# Nanobody variants against a DUF3303 protein

The target was a DUF3303 domain-containing protein from Chloroflexota: MERYLIESPHTTEDCDRAVKEIHAAGYLHWFEWGCEDGNHSAWAIVEAESLEHAKQIVPWMFRGKARFIKLTKYEIADKLHHEKDG

The starting nanobody, numbered sequentially like the target, was: EVQLLESGGGEVQPGGSLRLSCAASGFTVSRSIMSWYRQAPGKQREWVSVINPVGDTGYAESVKGRFTISRDNAKNTLYLQMSSLRAEDTAVYYCAKLKQSDRPSLLPDDYYWGQGTLVTVKP

Predicted starting complex, target first:
Amino acid sequence: MERYLIESPHTTEDCDRAVKEIHAAGYLHWFEWGCEDGNHSAWAIVEAESLEHAKQIVPWMFRGKARFIKLTKYEIADKLHHEKDG
Amino acid sequence: EVQLLESGGGEVQPGGSLRLSCAASGFTVSRSIMSWYRQAPGKQREWVSVINPVGDTGYAESVKGRFTISRDNAKNTLYLQMSSLRAEDTAVYYCAKLKQSDRPSLLPDDYYWGQGTLVTVKP
Repeated sequence: MERYLIESPHTTEDCDRAVKEIHAAGYLHWFEWGCEDGNHSAWAIVEAESLEHAKQIVPWMFRGKARFIKLTKYEIADKLHHEKDG
Repeated sequence: EVQLLESGGGEVQPGGSLRLSCAASGFTVSRSIMSWYRQAPGKQREWVSVINPVGDTGYAESVKGRFTISRDNAKNTLYLQMSSLRAEDTAVYYCAKLKQSDRPSLLPDDYYWGQGTLVTVKP
């Protein structure tokens, strides 16, 4: 089971289209948008079984520019354990 | 009420072909994220293929070039065309519809599932 950060950049002209396409794909409510802050990208963190699975939530029109980053959650106890061993 | 009914499974020789069907009711297939999964004996259920409302498709690497997902919107039916079948494709195949959810998750609990249809590829 993997967690993926999805970063889908778009141009200012494409903001309305990107919203409409992601809405049509069924995932609008999973994305957060930077357009009103002048950062024209959308982001989501999705649990998925694979990268190819996660790609499906980005319409193919925007998928080529999108970044898909597998996330790792570090536990502080593990880091402290290694420090203790030296 | 969401209902999914798979059919088309059976026995086939290696290299053979089958087409699986999933008749859906209680929702519109063309407005949904629809997937095929499979589960071999003693293994975890694994994702096979997906089609989204805009018609984009995705495939697990193990089936790329051999399987094709499609749908018939008039019949509200999802299909999986399987070709060049191998012994390792033997599994129960499940049709799945992703639930509408605020949680951004593609995990099994976030799907409605059919009953499955058995595909057996003879050694």

Every structure and binding outcome here was predicted by computer, not measured.

Variant 1. We begin with R103P, in the binder's CDR3, where the arginine only grazed target W30. Once proline was in the sequence, predicted affinity was lower, and the starting design remained the incumbent. No reliable complex emerged; proline may have constrained the loop unfavorably.

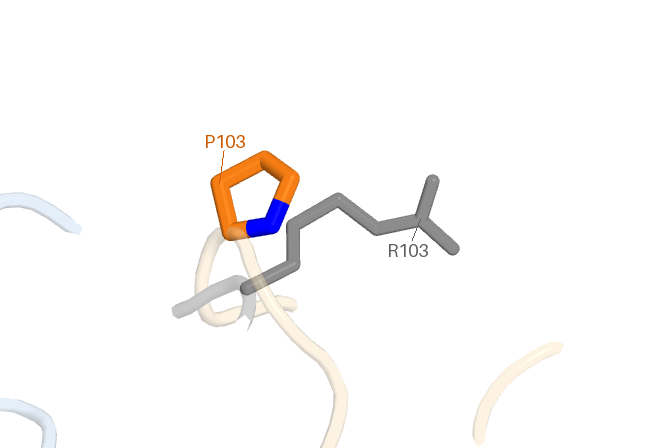
R103P, with the old side chain gray and the new one orange; target residues, blue in close-ups, are too distant to appear here. Here and below, any dashes link polar atoms that lie close in one sampled model; some don't hold up in repeat predictions, and the text doesn't count them.

Variant 2. In N52D/P53R/S101T, N52 had no steady partner, P53 rested on target A25, and the S101 backbone hydrogen-bonded to target H29 and W30. The predicted interface was far worse than the incumbent's. The binder could not be placed with confidence, perhaps because the new CDR2 charges suited the surface around target A25 poorly.

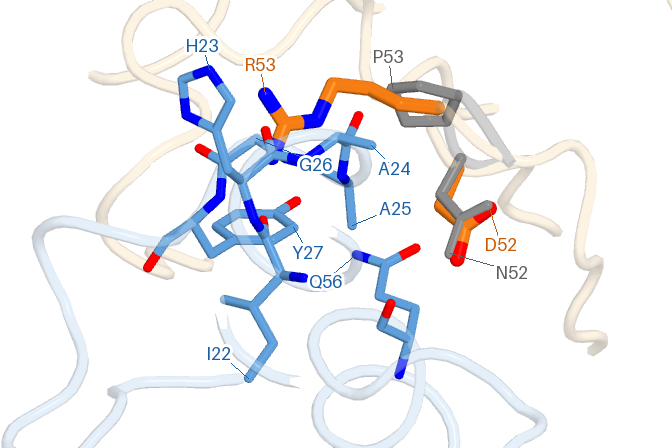
N52D/P53R laid onto the incumbent's pose, near target A24, A25 and Y27.

Variant 3. V54Y/D56L/L106N changed a valine on target A24, an aspartate on target W60, and a leucine nestled among target W30, V46, A48, H53 and I57. It left the modelled hold far looser. No dependable pose remained. Polar asparagine in a largely hydrophobic site was a plausible cause, though it was not tested alone.

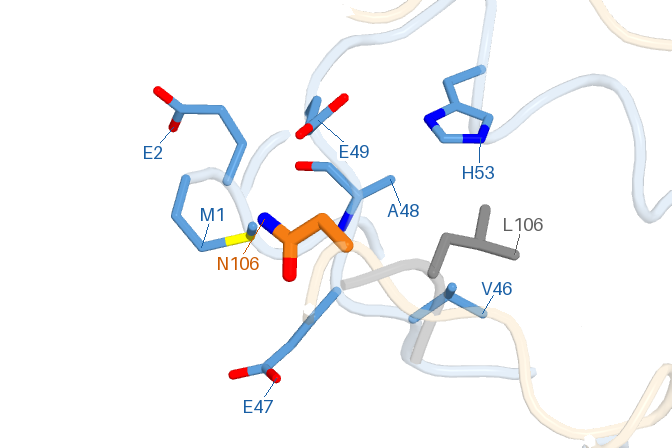
L106N superimposed on the incumbent's pose, with target V46, E47, A48 and H53.

Variant 4. P104F replaced a CDR3 proline that lay against target W30, I45 and V46 and paired its backbone with that of target E47. For predicted binding, the mutation was highly detrimental. The binder's placement became uncertain, suggesting too little room for a phenyl ring.

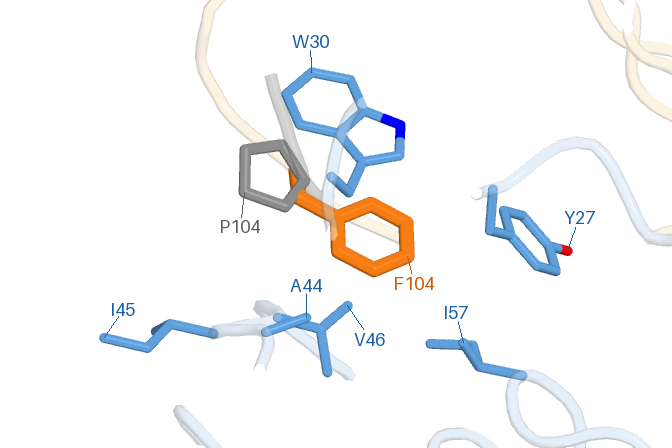
P104F beside target W30, I45 and V46.

Variant 5. L107A shortened a CDR3 leucine that touched target M1 and E47. With alanine in place, expected affinity was higher, and this variant became the incumbent. A107 still touched target M1 and binder S105 gained a hydrogen bond to target E47, although binder D56 lost its packing on target W60. The smaller side chain may have let the loop settle against the target's strand.

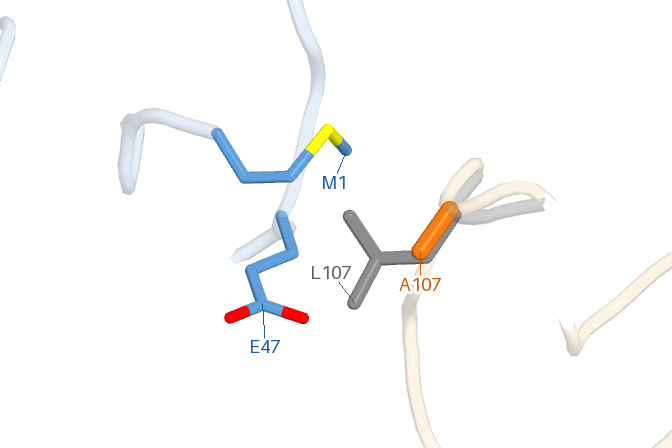
L107A with target M1 and E47.

Variant 6. P53G/S101T/P104A altered the proline on target A25, the serine bonded to target H29 and W30, and the proline on target W30 and V46. The computed interface was about equal to the incumbent's, so nothing was carried forward. G53 made a backbone hydrogen bond with target A25, T101 kept only the bond to target H29, and binder D56 re-engaged target W60. A104 preserved the proline's contacts, so a small residue apparently sufficed there.

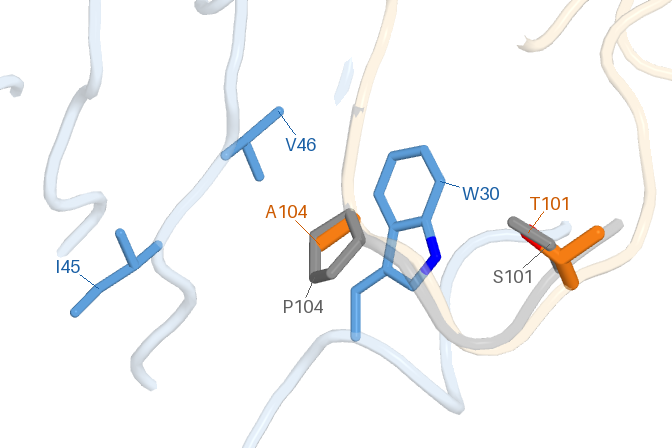
S101T/P104A near target W30, I45 and V46.

Variant 7. D56W/S101T replaced a CDR2 aspartate that now only brushed target P59 and W60, along with the serine bonded to target H29 and W30. The pair tightened the predicted hold and gave us a new incumbent. W56 packed against target P59, W60 and M61, while T101 kept both backbone bonds. The added hydrophobic contact was a likely reason, but the two mutations were not separated.

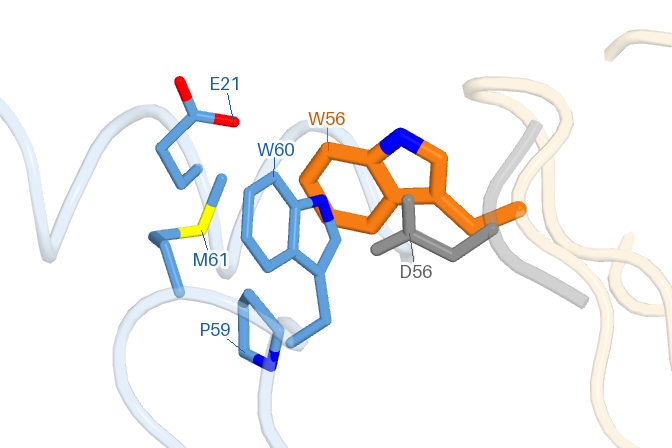
D56W with target P59, W60 and M61.

Variant 8. N52D changed a CDR2 asparagine that by now rested on target A25. As far as modelled binding went, it was severely detrimental. No convincing pose was found. Since the two side chains are similar in shape, the new charge or the lost hydrogen-bond donor was probably responsible, and may also have hurt variant 2.

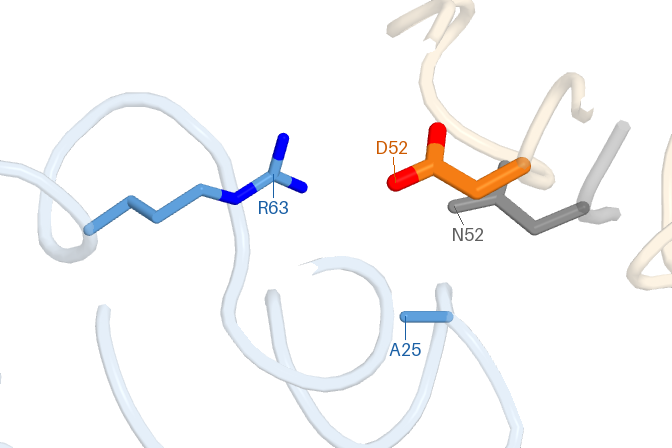
N52D near target A25 and R63.

Variant 9. L106W enlarged the leucine lying against target W30, A48 and H53. Once tryptophan was there, predicted affinity fell. The ring also reached target Y27 and I57, but binder W47 and E61 lost their hydrogen bonds to target H53 and E52, respectively. Its bulk may have shifted the neighboring framework.

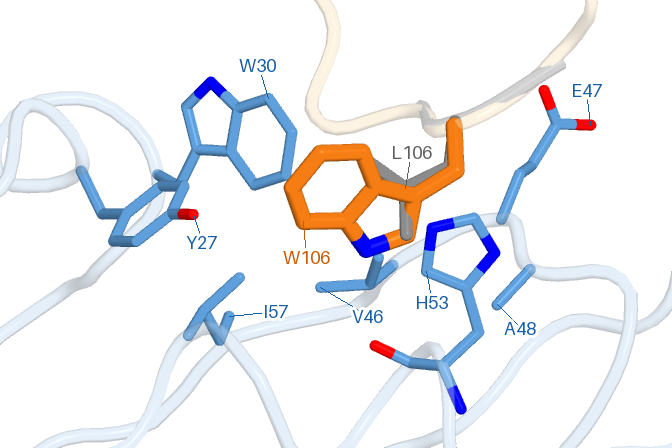
L106W among target Y27, W30, A48, H53 and I57.

Variant 10. W56D/Q100Y/D110N removed the tryptophan on target P59, W60 and M61, a CDR3 glutamine bonded to the backbone of target G26, and a CDR3 aspartate without steady contacts. The predicted interface was better, and all three mutations entered the incumbent. Y100 packed against target H29 and binder P104 reached target I45, while D56 and N110 merely skimmed target W60 and W30, respectively. The new aromatic contact may have outweighed the lost one, though no single mutation could be credited.

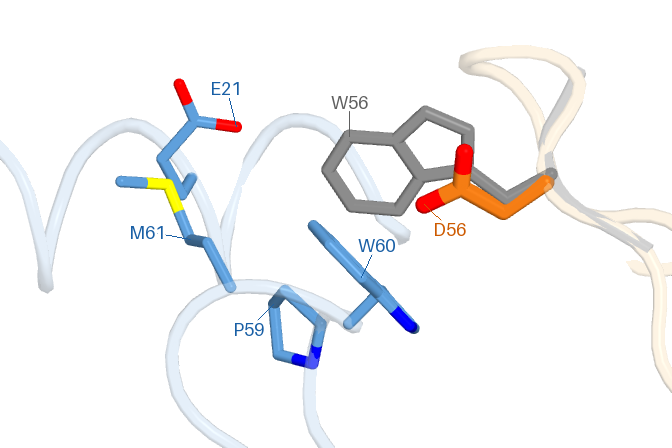
W56D beside target P59, W60 and M61.

Variant 11. D102N neutralized a CDR3 aspartate in faint contact with target H29 and W30. It left the computed grip much looser. N102 settled on target H29, which lost its contacts with binder Y100 and T101, and binder R103 lost its salt bridge to target E47. The asparagine seemed to displace its neighbors.

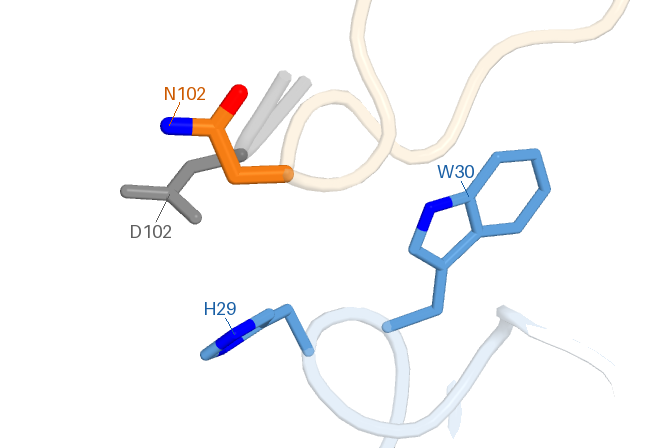
D102N with target H29 and W30.

Variant 12. L98W/R103W replaced a CDR3 leucine on target W30 and the arginine that bonded to that residue through its backbone and paired with target E47. For expected binding, this was very harmful. W98 still lay on target W30, but W103 made neither polar interaction. Their loss probably contributed, although crowding by W98 could not be excluded.

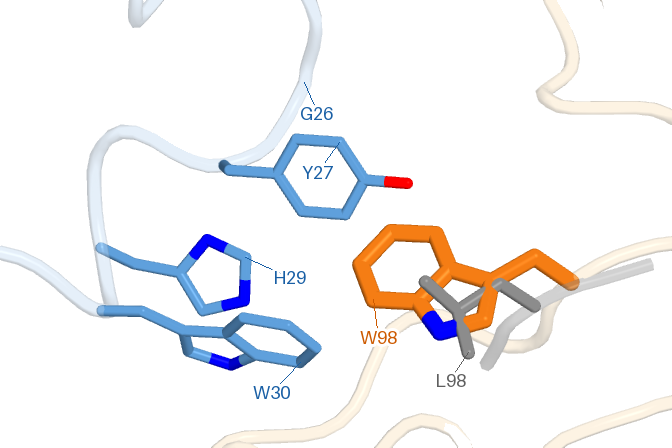
L98W near target Y27, H29 and W30.

Variant 13. Y100R/D102Y changed the tyrosine on target H29 and the aspartate at the edge of target H29 and W30. With both in the sequence, predicted affinity was far lower. R100 found no steady partner, Y102 took over target H29, and binder T101 lost its bond there. As in variant 11, reaching that histidine from position 102 appeared a poor substitute.

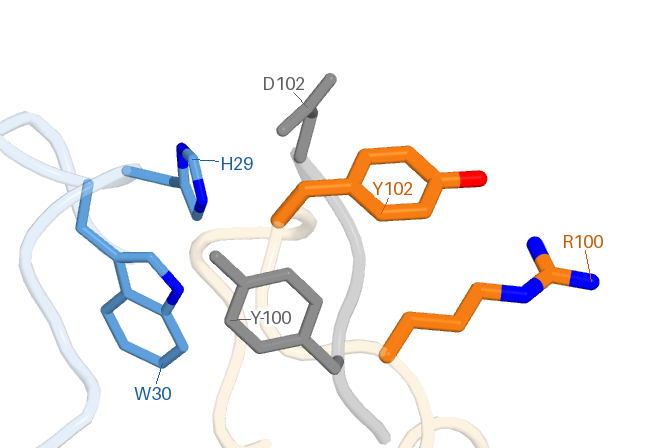
Y100R/D102Y beside target H29 and W30.

Variant 14. V54D/P104L altered the valine on target A24 and the proline on target W30, I45 and V46. The modelled interface was much poorer than the incumbent's. D54 touched target A24 and A25, but L104 lost target I45 and V46, and binder Y100, T101 and R103 each lost a contact. This again suggested limited space at 104, though the aspartate may have shared the blame.

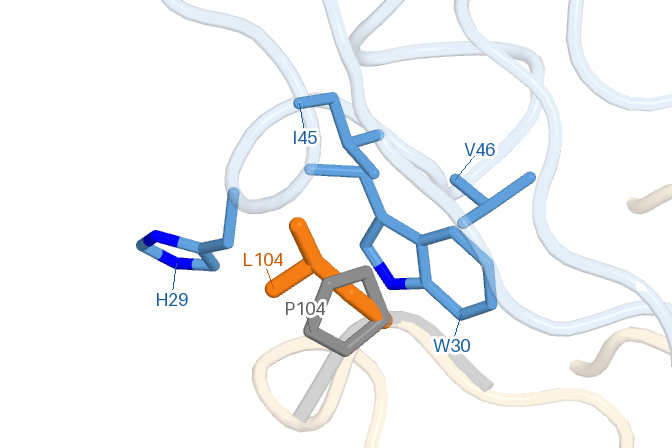
P104L with target H29, W30, I45 and V46.

Variant 15. Y100T removed only the ring resting on target H29. It loosened the predicted hold greatly. Threonine made just a glancing contact with target W30 and was presumably too short to replace the tyrosine, which supported a role for Y100 in variant 10.

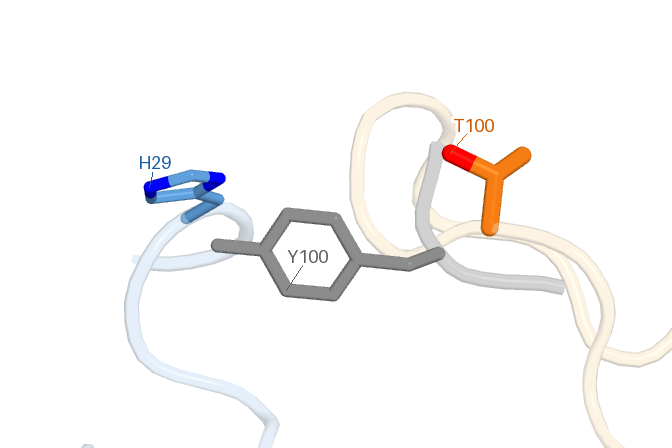
Y100T next to target H29.

Variant 16. G58L added a side chain to a CDR2 glycine that scarcely met target Q56. As far as computed binding went, it was detrimental. Leucine packed against target K55 and Q56, but binder W47 lost its packing on target Q56 and its hydrogen bond to target H53. The new contact apparently came at the tryptophan's expense.

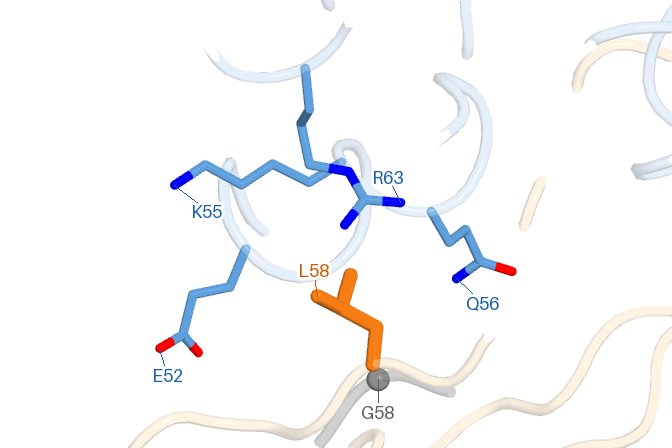
G58L near target E52, K55 and Q56.

Variant 17. R103M changed the arginine that had a salt bridge to target E47 and a backbone bond to target W30. Once methionine was in place, expected affinity dropped. Both interactions disappeared, as did those of binder Y100 and T101 with target H29. The charge pair probably helped steady the incumbent's loop.

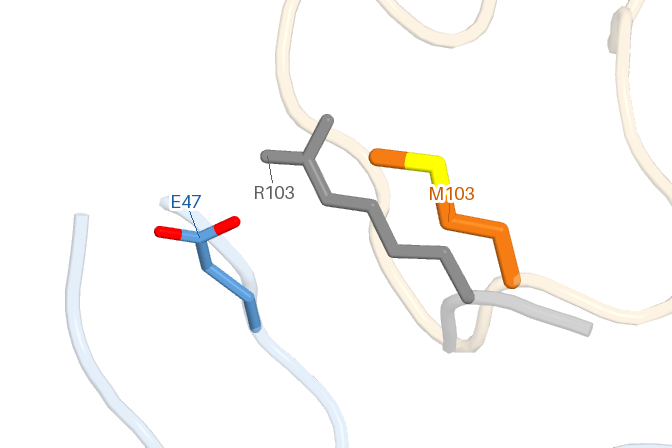
R103M beside target E47.

Variant 18. V50Y enlarged a CDR2 valine lying on target Q56. The predicted interface was worse than the incumbent's. Tyrosine kept that contact and hydrogen-bonded to target R63, yet binder W47 lost the same interactions as in variant 16. Extra bulk here, too, seemed to disturb the framework's fit.

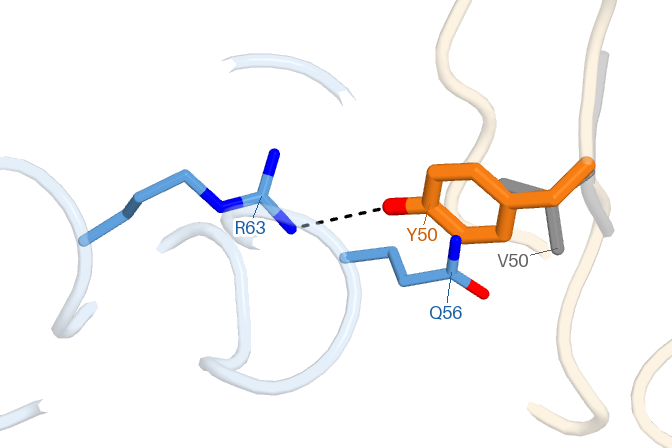
V50Y with target Q56 and R63.

Variant 19. D102P replaced the aspartate that lightly touched target H29 and W30. It left the modelled hold about as it was, and the incumbent stayed. Proline remained equally peripheral, while binder L106 gained contact with target I57. The negative charge therefore looked dispensable; leaving target H29 to binder Y100 and T101 seemed to matter more.

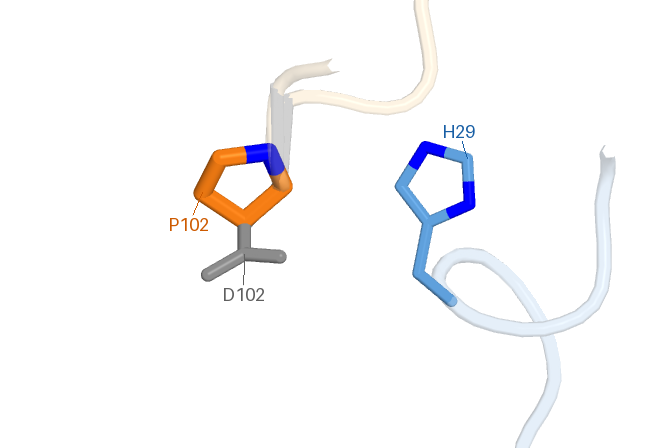
D102P near target H29.

The best design was variant 10, which carried Q100Y/S101T/L107A/D110N relative to the start. Its interface was modelled with confidence, and it was predicted to bind far better than the starting nanobody.

Its sequence was: EVQLLESGGGEVQPGGSLRLSCAASGFTVSRSIMSWYRQAPGKQREWVSVINPVGDTGYAESVKGRFTISRDNAKNTLYLQMSSLRAEDTAVYYCAKLKYTDRPSLAPDNYYWGQGTLVTVKP

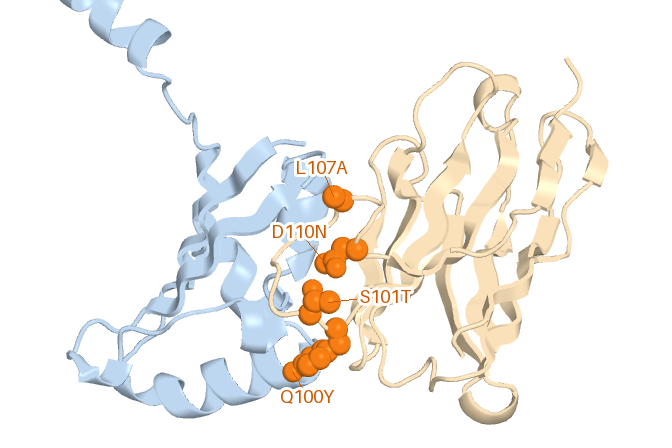
The final complex, with the target pale blue, the binder pale orange and the side chains that differ from the start as orange spheres.

So what did this target want? The predictions favored a CDR3 that covered target H29 and W30 and paired with the strand at target E47 through the backbones of binder residues 104 and 106. On the binder, that meant tyrosine at 100, arginine at 103, a compact residue such as proline at 104, and alanine at 107. L98 and L106 supplied medium-sized hydrophobic side chains, and T101 and S105 supplied hydrogen bonds.

Outside CDR3, the favored design kept neutral N52, P53 and V54 against target A24 and A25, I33 against target G26 and Y27, and framework W47 against target E52, H53 and Q56. The predictions argued against aspartate at binder position 52, added bulk at 50, 58, 104 or 106, and a residue at 102 that competed for target H29. New contacts repeatedly failed to help when they displaced existing ones.